Side-chain swaps in a minibinder against an SKP1 component POZ domain-containing protein

The target was an SKP1 component POZ domain-containing protein from Trypanosomatidae.

Target sequence: MADEGAIDIRLVLKGPNGEFKVDRDLYIIVHCDDGKYIEVSKNYIKQCPFIEEAEGEIPEFGYPAAVLEHLIRWAVHYGVDGHAASQLTRPCIYRDFSYVVTDKWDNDFFNQRLCSPLNQKHYLLTMTAAEQFGMQGLLDFMCIGLGCKLRGKDDNGIIHEVMGLDKEMEITSEDLAEVSRDYPWFDDAVKATTKK

Starting binder sequence: RYKSAYSAVMEEYASLLEEREDVVRFVFKRLASYIPDKGEEIVEKAFEEYEEEKEEEEEELSEEEKKKKALKFILGAFFFLARLFRRRR

Computed backbone of the complex, before any changes:
């Protein structure tokens, strides 16, 4: 089991004088875009080259803490270059992620970390961070996962299961009409691709 | 009892599109590349037109109207991709 223990990262608080109670010999401090500070084990620097050490801190990571955690979990398990895109099926023809990606760790990571609970903003940001840091395997993995979720969904399924919104919310025909009115080329493009 | 999904998503996604359109464009273009029907080109065209429209209207729209427009665009893009992913060869 590739993810038996917790990864060695932790949320830390900035003290009243701006200090952190962190063992600087063992950890670096990452300043995340959501205002959180995360101590990250220096053991991960070789596994996670996207973590540049500058005086024991990364003062502007550019992404929320949840994104940092996803990147580290993937890199610790597979490495930055692991799970190459050539190993993933194209085009995506399945609704069920487990039919496309059969590995247990992959399914646990997708279902329990990336999508439980689903934060679509963080999901999209993690995909962008994966591209920025050269983590092609993670990027393709997440693209396949999102594609599977999109396949076969009606409009409310997209709202609830893809965008992660409250199940009590519903998209109305009026909402859809506004989208079609403002962006008619979506309808035209759909018609062009469905003709056979 | 029922809520409009449009009102509920405006705040969360509109800021992402406004501040990080590169993220949204990249993700949707990458997703479309998994569809054999030239979905990638359609997505890129959609973002070009959205950008042109946004630039032309920047001084005319309130911040709330800009967010609403961004939200409509992202919803449309998701619905477009979902419909393409539903397709069989």
């Amino acid at each position: 089991m590739a993810d038996e223990g917790a990864i060695d990262i932790r949320l830390v608080l900035k003290g009243p004088n701006g200090e952190f109670k962190v063992d600087r010999d063992l950890y670096i401090i990452v300043h995340c875009d959501d205002g959180k500070y995360i101590e990250v084990s220096k053991n991960y620097i070789k596994q996670c080259p996207f973590i540049e050490e500058a005086e024991g801190e990364i003062p502007e990571f550019g992404y929320p803490a949840a994104v940092l955690e996803h990147l580290i979990r993937w890199a610790v398990h597979y490495g930055v270059d692991g799970h190459a895109a050539s190993q993933l099926t194209r085009p995506c023809i399945y609704r069920d992620f487990s039919y496309v990606v059969t590995d247990k760790w992959d399914n646990d990571f997708f279902n329990q970390r990336l999508c439980s609970p689903l934060n679509q903003k963080h999901y999209l940001l993690t995909m962008t961070a994966a591209e920025q840091f050269g983590m092609q395997g993670l990027l393709d993995f997440m693209c396949i996962g999102l594609g599977c979720k999109l396949r076969g969904k009606d409009d409310n399924g997209i709202i609830h299961e893809v965008m992660g919104l409250d199940k009590e919310m519903e998209i109305t025909s009026e909402d859809l009409a506004e989208v079609s009115r403002d962006y008619p080329w979506f309808d035209d493009a759909v018609k062009a691709t469905t003709k056979k | 009892r029922y809520k409009s999904a449009y009102s509920a998503v405006m705040e969360e996604y509109a800021s992402l599109l406004e501040e990080r359109e590169d993220v949204v464009r990249f993700v949707f273009k990458r997703l479309a590349s998994y569809i054999p029907d030239k979905g990638e080109e359609i997505v890129e065209k959609a973002f070009e037109e959205y950008e042109e429209e946004k630039e032309e209207e920047e001084e005319e729209l309130s911040e709330e109207e800009k967010k609403k427009k961004a939200l409509k665009f992202i919803l449309g893009a998701f619905f477009f991709l979902a419909r393409l992913f539903r397709r069989r060869r």

All structures and outcomes below were computed with a model, and although plausible, none was verified by measurement.

Round 1 made the swap Val23Ile in the binder's first helix, where valine lay against the target's Leu124, Leu125 and Thr128. The variant came out behind in the prediction. It could not be placed reliably on the target, so crowding by the extra methyl group was only a possible explanation.

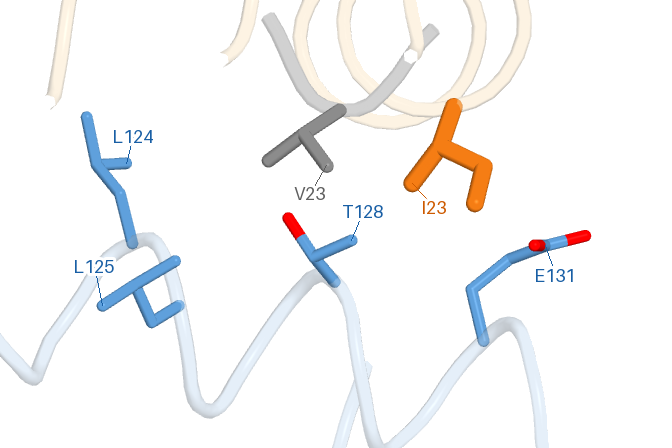
Val23Ile near the target's Leu124, Leu125, Thr128 and Glu131, with the old side chain gray, the new one orange and target residues blue. In every panel, a dashed line is a polar contact in that particular model; the text counts only contacts that most of the models share.

Round 2 tested Leu75Lys in the third helix, replacing a leucine that touched the target's Met163. This was predicted to be deleterious. The pose was again uncertain, though a charge would probably be costly beside a nonpolar methionine.

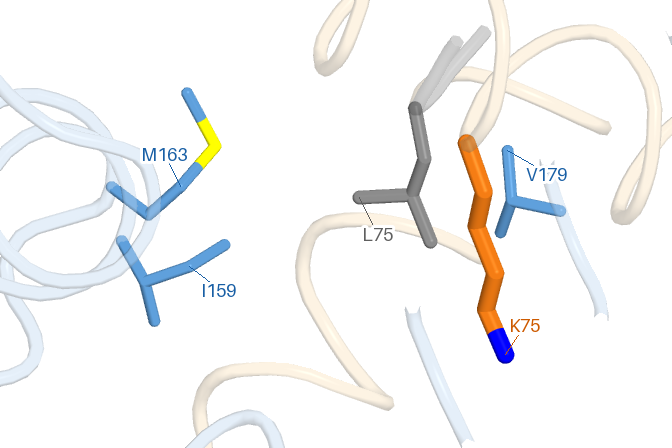
Leu75Lys with the target's Ile159, Met163 and Val179.

Round 3 returned to the valine beside the target's Leu124, Leu125 and Thr128 with Val23Thr. The variant came out far ahead in the prediction and became the working design. Threonine sat against the target's Thr128 and Glu131, while the binder's Arg20 gained hydrogen bonds to the target's Tyr63 and Gly62 backbone. Similar in size to valine but more polar, threonine may have let the helix settle against this more polar patch.

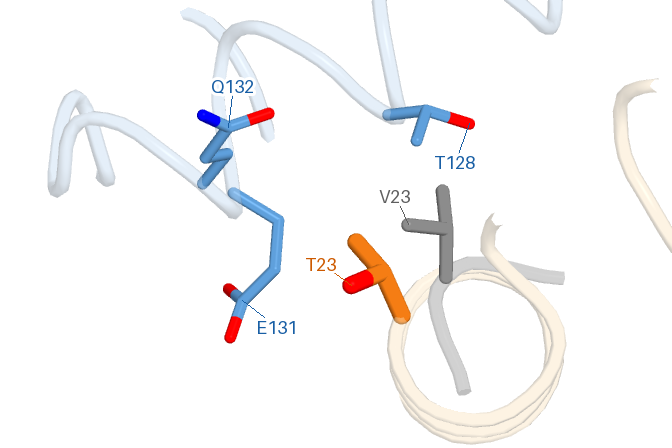
Val23Thr with the target's Thr128, Glu131 and Gln132, the old binder overlaid on the new pose.

Round 4 introduced Phe79Asn, removing a ring nestled among the target's Asp155, Ile158, Ile159, Ile171 and Leu176. By the model, the variant was much less likely to bind. Asparagine only grazed Asp155 and Leu176, and was probably too small and polar to fill this largely hydrophobic pocket.

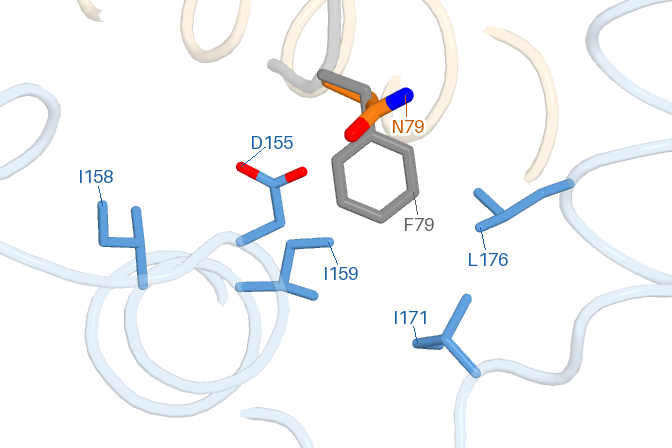
Phe79Asn with the target's Asp155, Ile158, Ile159, Ile171 and Leu176.

Round 5 combined Val9Ile + Phe73Val, at residues touching the target's Leu165 and Tyr183, respectively. The pair fell far behind in the prediction. Both contacts survived, and Ile9 also reached the target's Ile159, so the contacts did not explain the result. Losing an aromatic partner for Tyr183 was one possibility.

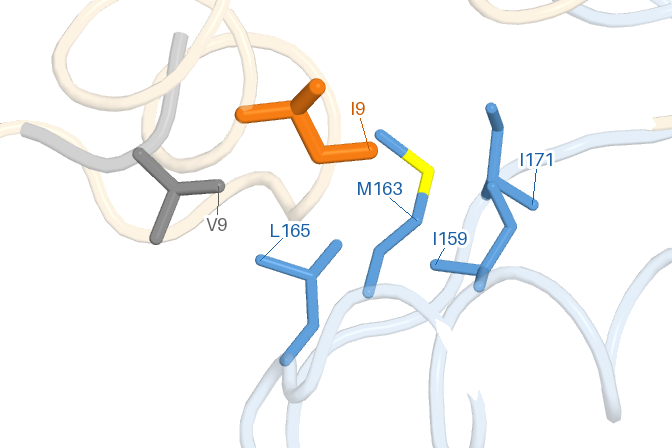
Val9Ile with the target's Ile159, Met163, Leu165 and Ile171, the old binder overlaid on the new pose.

In round 6, the swaps were Ile42Val + Phe78Ala. Ile42 had touched the target's Ala189, and Phe78 its Leu146, Leu150, Ile158, Val162 and Met163. The combination was predicted to be deleterious. Val42 kept its contact, but Ala78 merely brushed Met163, suggesting that an emptied hydrophobic pocket was the main cost.

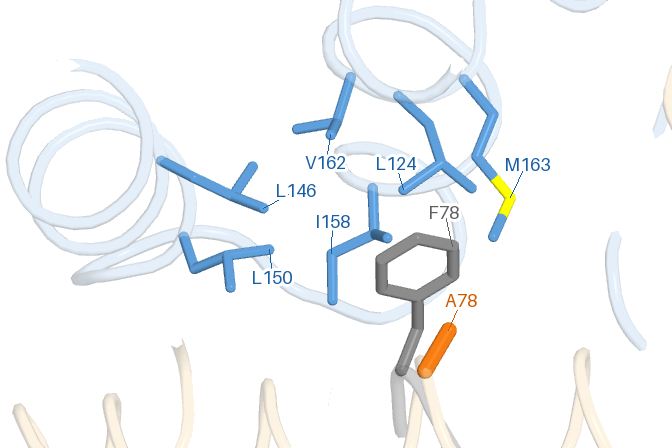
Phe78Ala with the target's Leu146, Leu150, Ile158, Val162 and Met163.

Round 7 replaced the same ring in Phe78Arg + Arg86Glu. Arg86 had touched the target's Arg151, hydrogen-bonded to its Lys153 backbone and formed a salt bridge with its Asp155. The model rated this variant much less likely to bind. Both new residues made only faint contacts. Arginine presumably suited the nonpolar pocket poorly, while glutamate could not replace the pairing with Asp155.

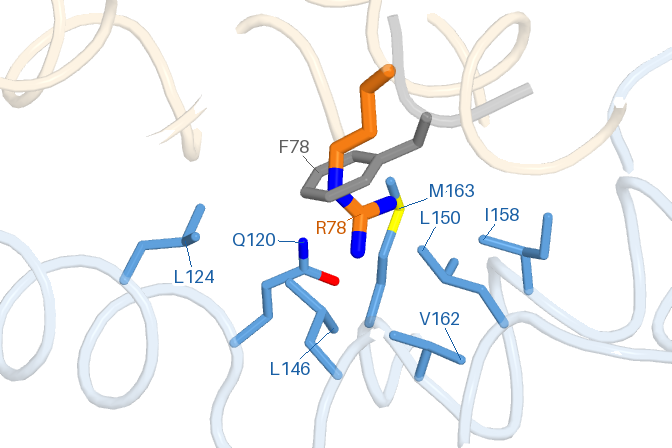
Phe78Arg with the target's Leu146, Leu150, Ile158, Val162 and Met163.

Round 8 tried Tyr34Glu + Lys45Ala. Tyr34 had hydrogen-bonded to the target's Arg90, Asp140 and Cys92 backbone and rested against its Cys143 and Ile144, whereas Lys45 had no lasting partner. The prediction put the pair far behind. Glu34 formed a salt bridge with Arg90 and still touched Ile144 but lost the rest, and Ala45 remained unengaged. One charge pair probably could not replace the tyrosine's ring and hydroxyl.

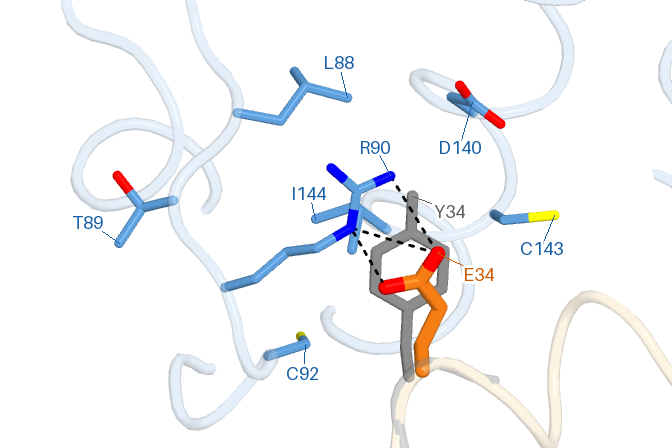
Tyr34Glu with the target's Arg90, Cys92, Asp140, Cys143 and Ile144.

Round 9 paired Arg20Tyr + Phe85Asp. Arg20 had hydrogen-bonded to the target's Gly62 and Tyr63 and touched its Thr128, while Phe85 had lain along its Gly147, Leu150 and Arg151. These swaps were predicted to be strongly deleterious. No dependable pose emerged, leaving the cause unresolved.

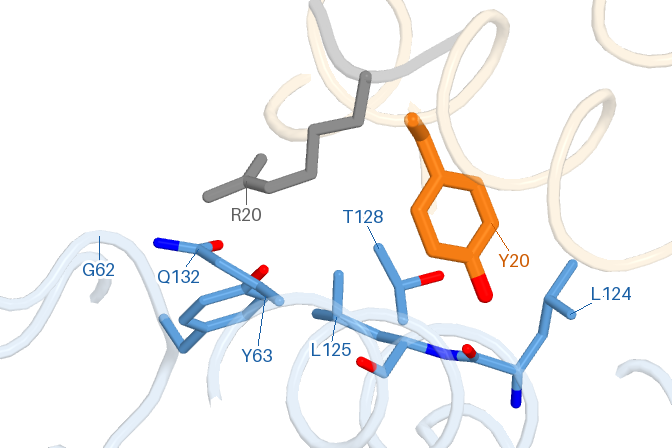
Arg20Tyr with the target's Gly62, Tyr63 and Thr128, the variant overlaid on the earlier design's pose.

Round 10 changed the same arginine in Arg20Tyr + Phe80Arg, also replacing a ring that touched the target's Phe186. The variant came out far behind in the prediction. Arg80 retained that contact and added a hydrogen bond to the target's Ser180 and a salt bridge with its Asp187. Tyr20 moved to the target's Lys121 and Leu125. Its lost hydrogen bonds may have outweighed the gains, although neither swap was tested alone.

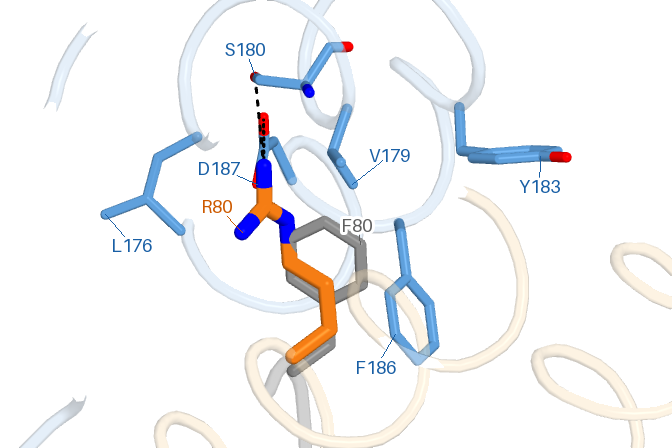
Phe80Arg with the target's Ser180, Phe186 and Asp187.

Round 11 made the single swap Val27Tyr, where valine sat among the target's Met127, Glu131 and Leu139. Binding became much less likely, by the model. The complex could not be modelled with confidence, perhaps because the ring was too bulky for this space.

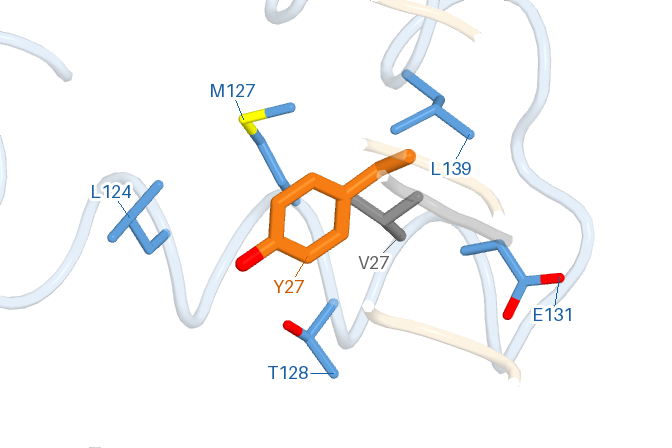
Val27Tyr with the target's Met127, Glu131 and Leu139.

Round 12 tested Phe80Ala + Phe85Asp, removing one ring from the target's Phe186 and another from its Gly147, Leu150 and Arg151. The pair was predicted to be deleterious. Ala80 touched the target's Trp185 instead, and Asp85 kept only Arg151, now through a salt bridge. That bridge apparently did not repay the lost nonpolar contact.

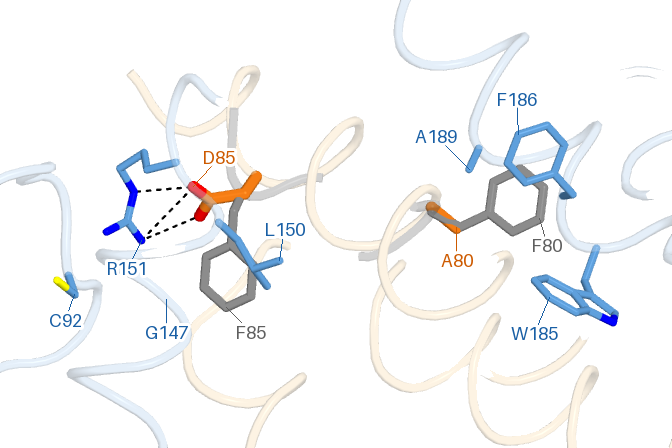
Phe80Ala + Phe85Asp with the target's Gly147, Leu150, Arg151, Trp185 and Phe186.

Round 13 introduced Arg30Ala. The arginine had formed a salt bridge with the target's Asp140 and touched its Leu139 and Cys143, while lying near the like charge of its Arg90. The swap came out far behind in the prediction. Alanine scarcely reached Cys143, suggesting that the bridge and packing were worth more than relief from any repulsion.

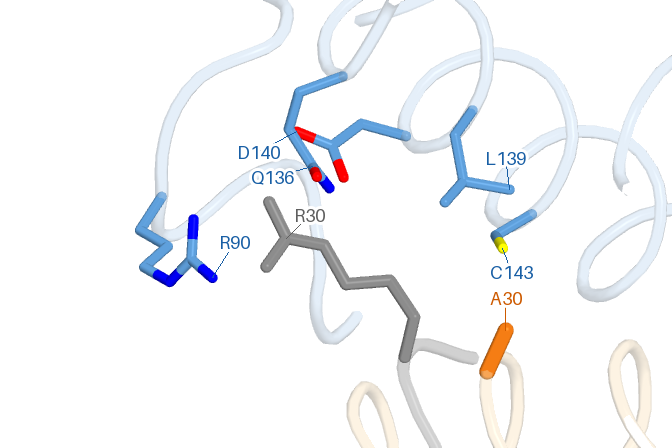
Arg30Ala with the target's Arg90, Leu139, Asp140 and Cys143.

Round 14 combined Pro36Ala + Phe73Leu, at a loop residue touching the target's Pro91 and the ring beside its Tyr183. The model judged the variant much less likely to bind. Its placement was unreliable, so a looser loop and a lost aromatic contact both remained possible causes.

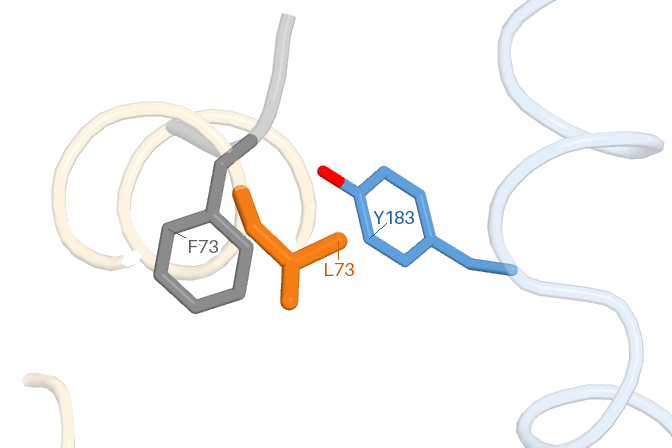
Phe73Leu with the target's Tyr183, the variant overlaid on the earlier design's pose.

In round 15, the swaps were Lys72Arg + Phe85Asp. Lys72 had formed salt bridges with the target's Glu178 and Asp182, and Phe85 had covered its Gly147, Leu150 and Arg151. The prediction placed the pair behind. Arg72 kept both bridges and also reached the target's Val179 and Tyr183, whereas Asp85 again held only Arg151. The missing ring was therefore the likelier cost.

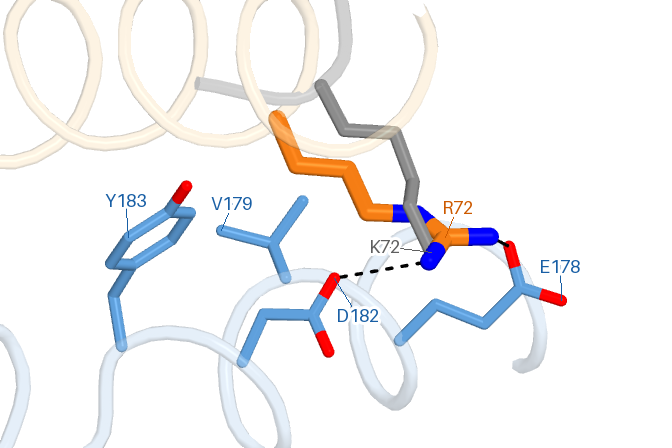
Lys72Arg with the target's Glu178, Val179, Asp182 and Tyr183.

Round 16 tried Leu31Ile, where leucine rested on the target's Cys143 and Leu146. This was predicted to be deleterious. Isoleucine kept both contacts and added the target's Met127, so contacts offered no explanation. Branching near the backbone may have suited the helix less well.

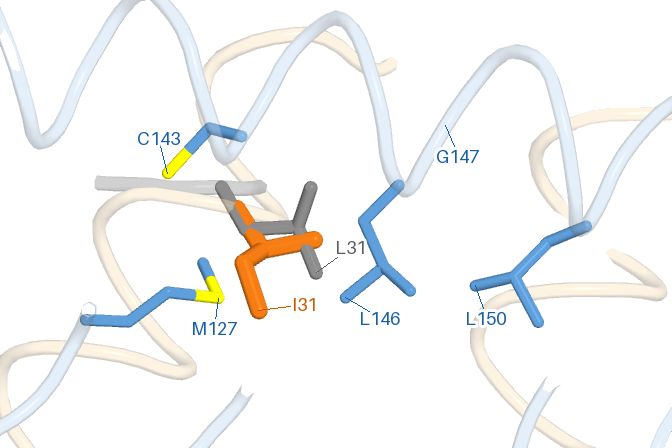
Leu31Ile with the target's Met127, Cys143 and Leu146.

Round 17 paired Lys45Arg + Phe73Trp. Lys45 had lacked a steady partner, and Phe73 had touched the target's Tyr183. The variant came out ahead in the prediction and became the working design. Arg45 only skimmed the target's Ala189 and Thr193, while Trp73 stayed against Tyr183. A broader aromatic face may have helped, consistent with the valine and leucine results, but position 73 was never changed alone.

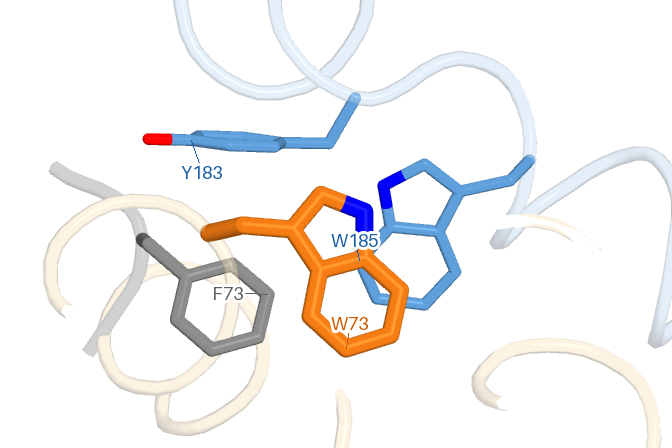
Phe73Trp with the target's Tyr183 and Trp185.

Round 18 tested Ala5Ile + Phe80Met. Ala5 had touched the target's Glu170 and Ile171, and Phe80 its Phe186. The pair was predicted to be beneficial and was carried forward. Ile5 lay against the target's Ile159, Met169 and Asp175, and Met80 preserved the Phe186 contact. Added hydrophobic packing near the binder's N-terminus may have helped, though the two contributions could not be separated.

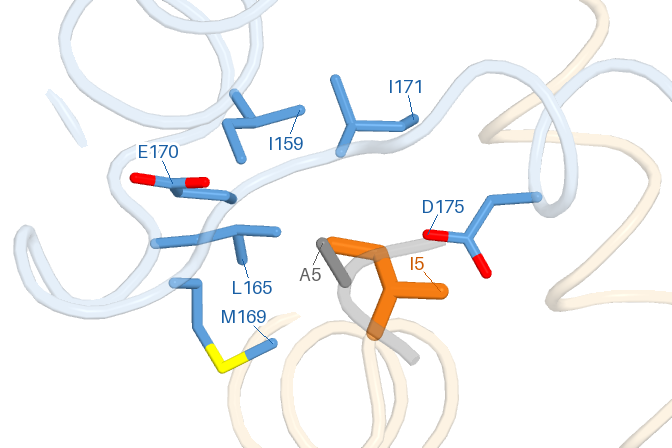
Ala5Ile with the target's Ile159, Met169, Glu170, Ile171 and Asp175.

The best design carried Ala5Ile + Val23Thr + Lys45Arg + Phe73Trp + Phe80Met. It came out far ahead of the start in the prediction, with a confidently modelled interface.

Final binder sequence: RYKSIYSAVMEEYASLLEEREDTVRFVFKRLASYIPDKGEEIVERAFEEYEEEKEEEEEELSEEEKKKKALKWILGAFFMLARLFRRRR

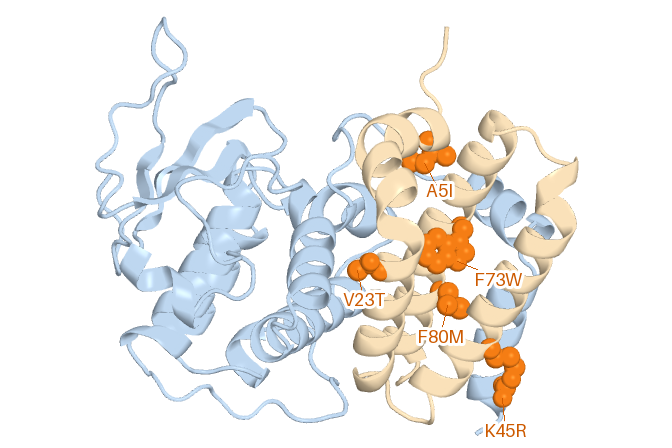
The final complex, with the target pale blue, the binder pale orange and side chains differing from the start as orange spheres.

Overall, the predictions favored a hydrophobic third helix on the binder, with Phe79 among the target's Ile158, Ile159, Ile171 and Leu176, and Leu75 against its Met163. Combined swaps also supported large rings at binder positions 78, 85 and 73, facing the target's Val162, Leu150 and Tyr183, respectively. Methionine served at 80, beside the target's Phe186.

On the binder's first helix, the predictions favored small, polar Thr23 by the target's Thr128 and Glu131, compact Val27, leucine at 31, and Arg30 paired with the target's Asp140. Less directly, they supported isoleucine at 5 and hydrogen bonding from Arg20 and Tyr34. They argued against extra bulk at 23 or 27, small or charged side chains in the hydrophobic pockets, and trading a well-packed ring for a single salt bridge.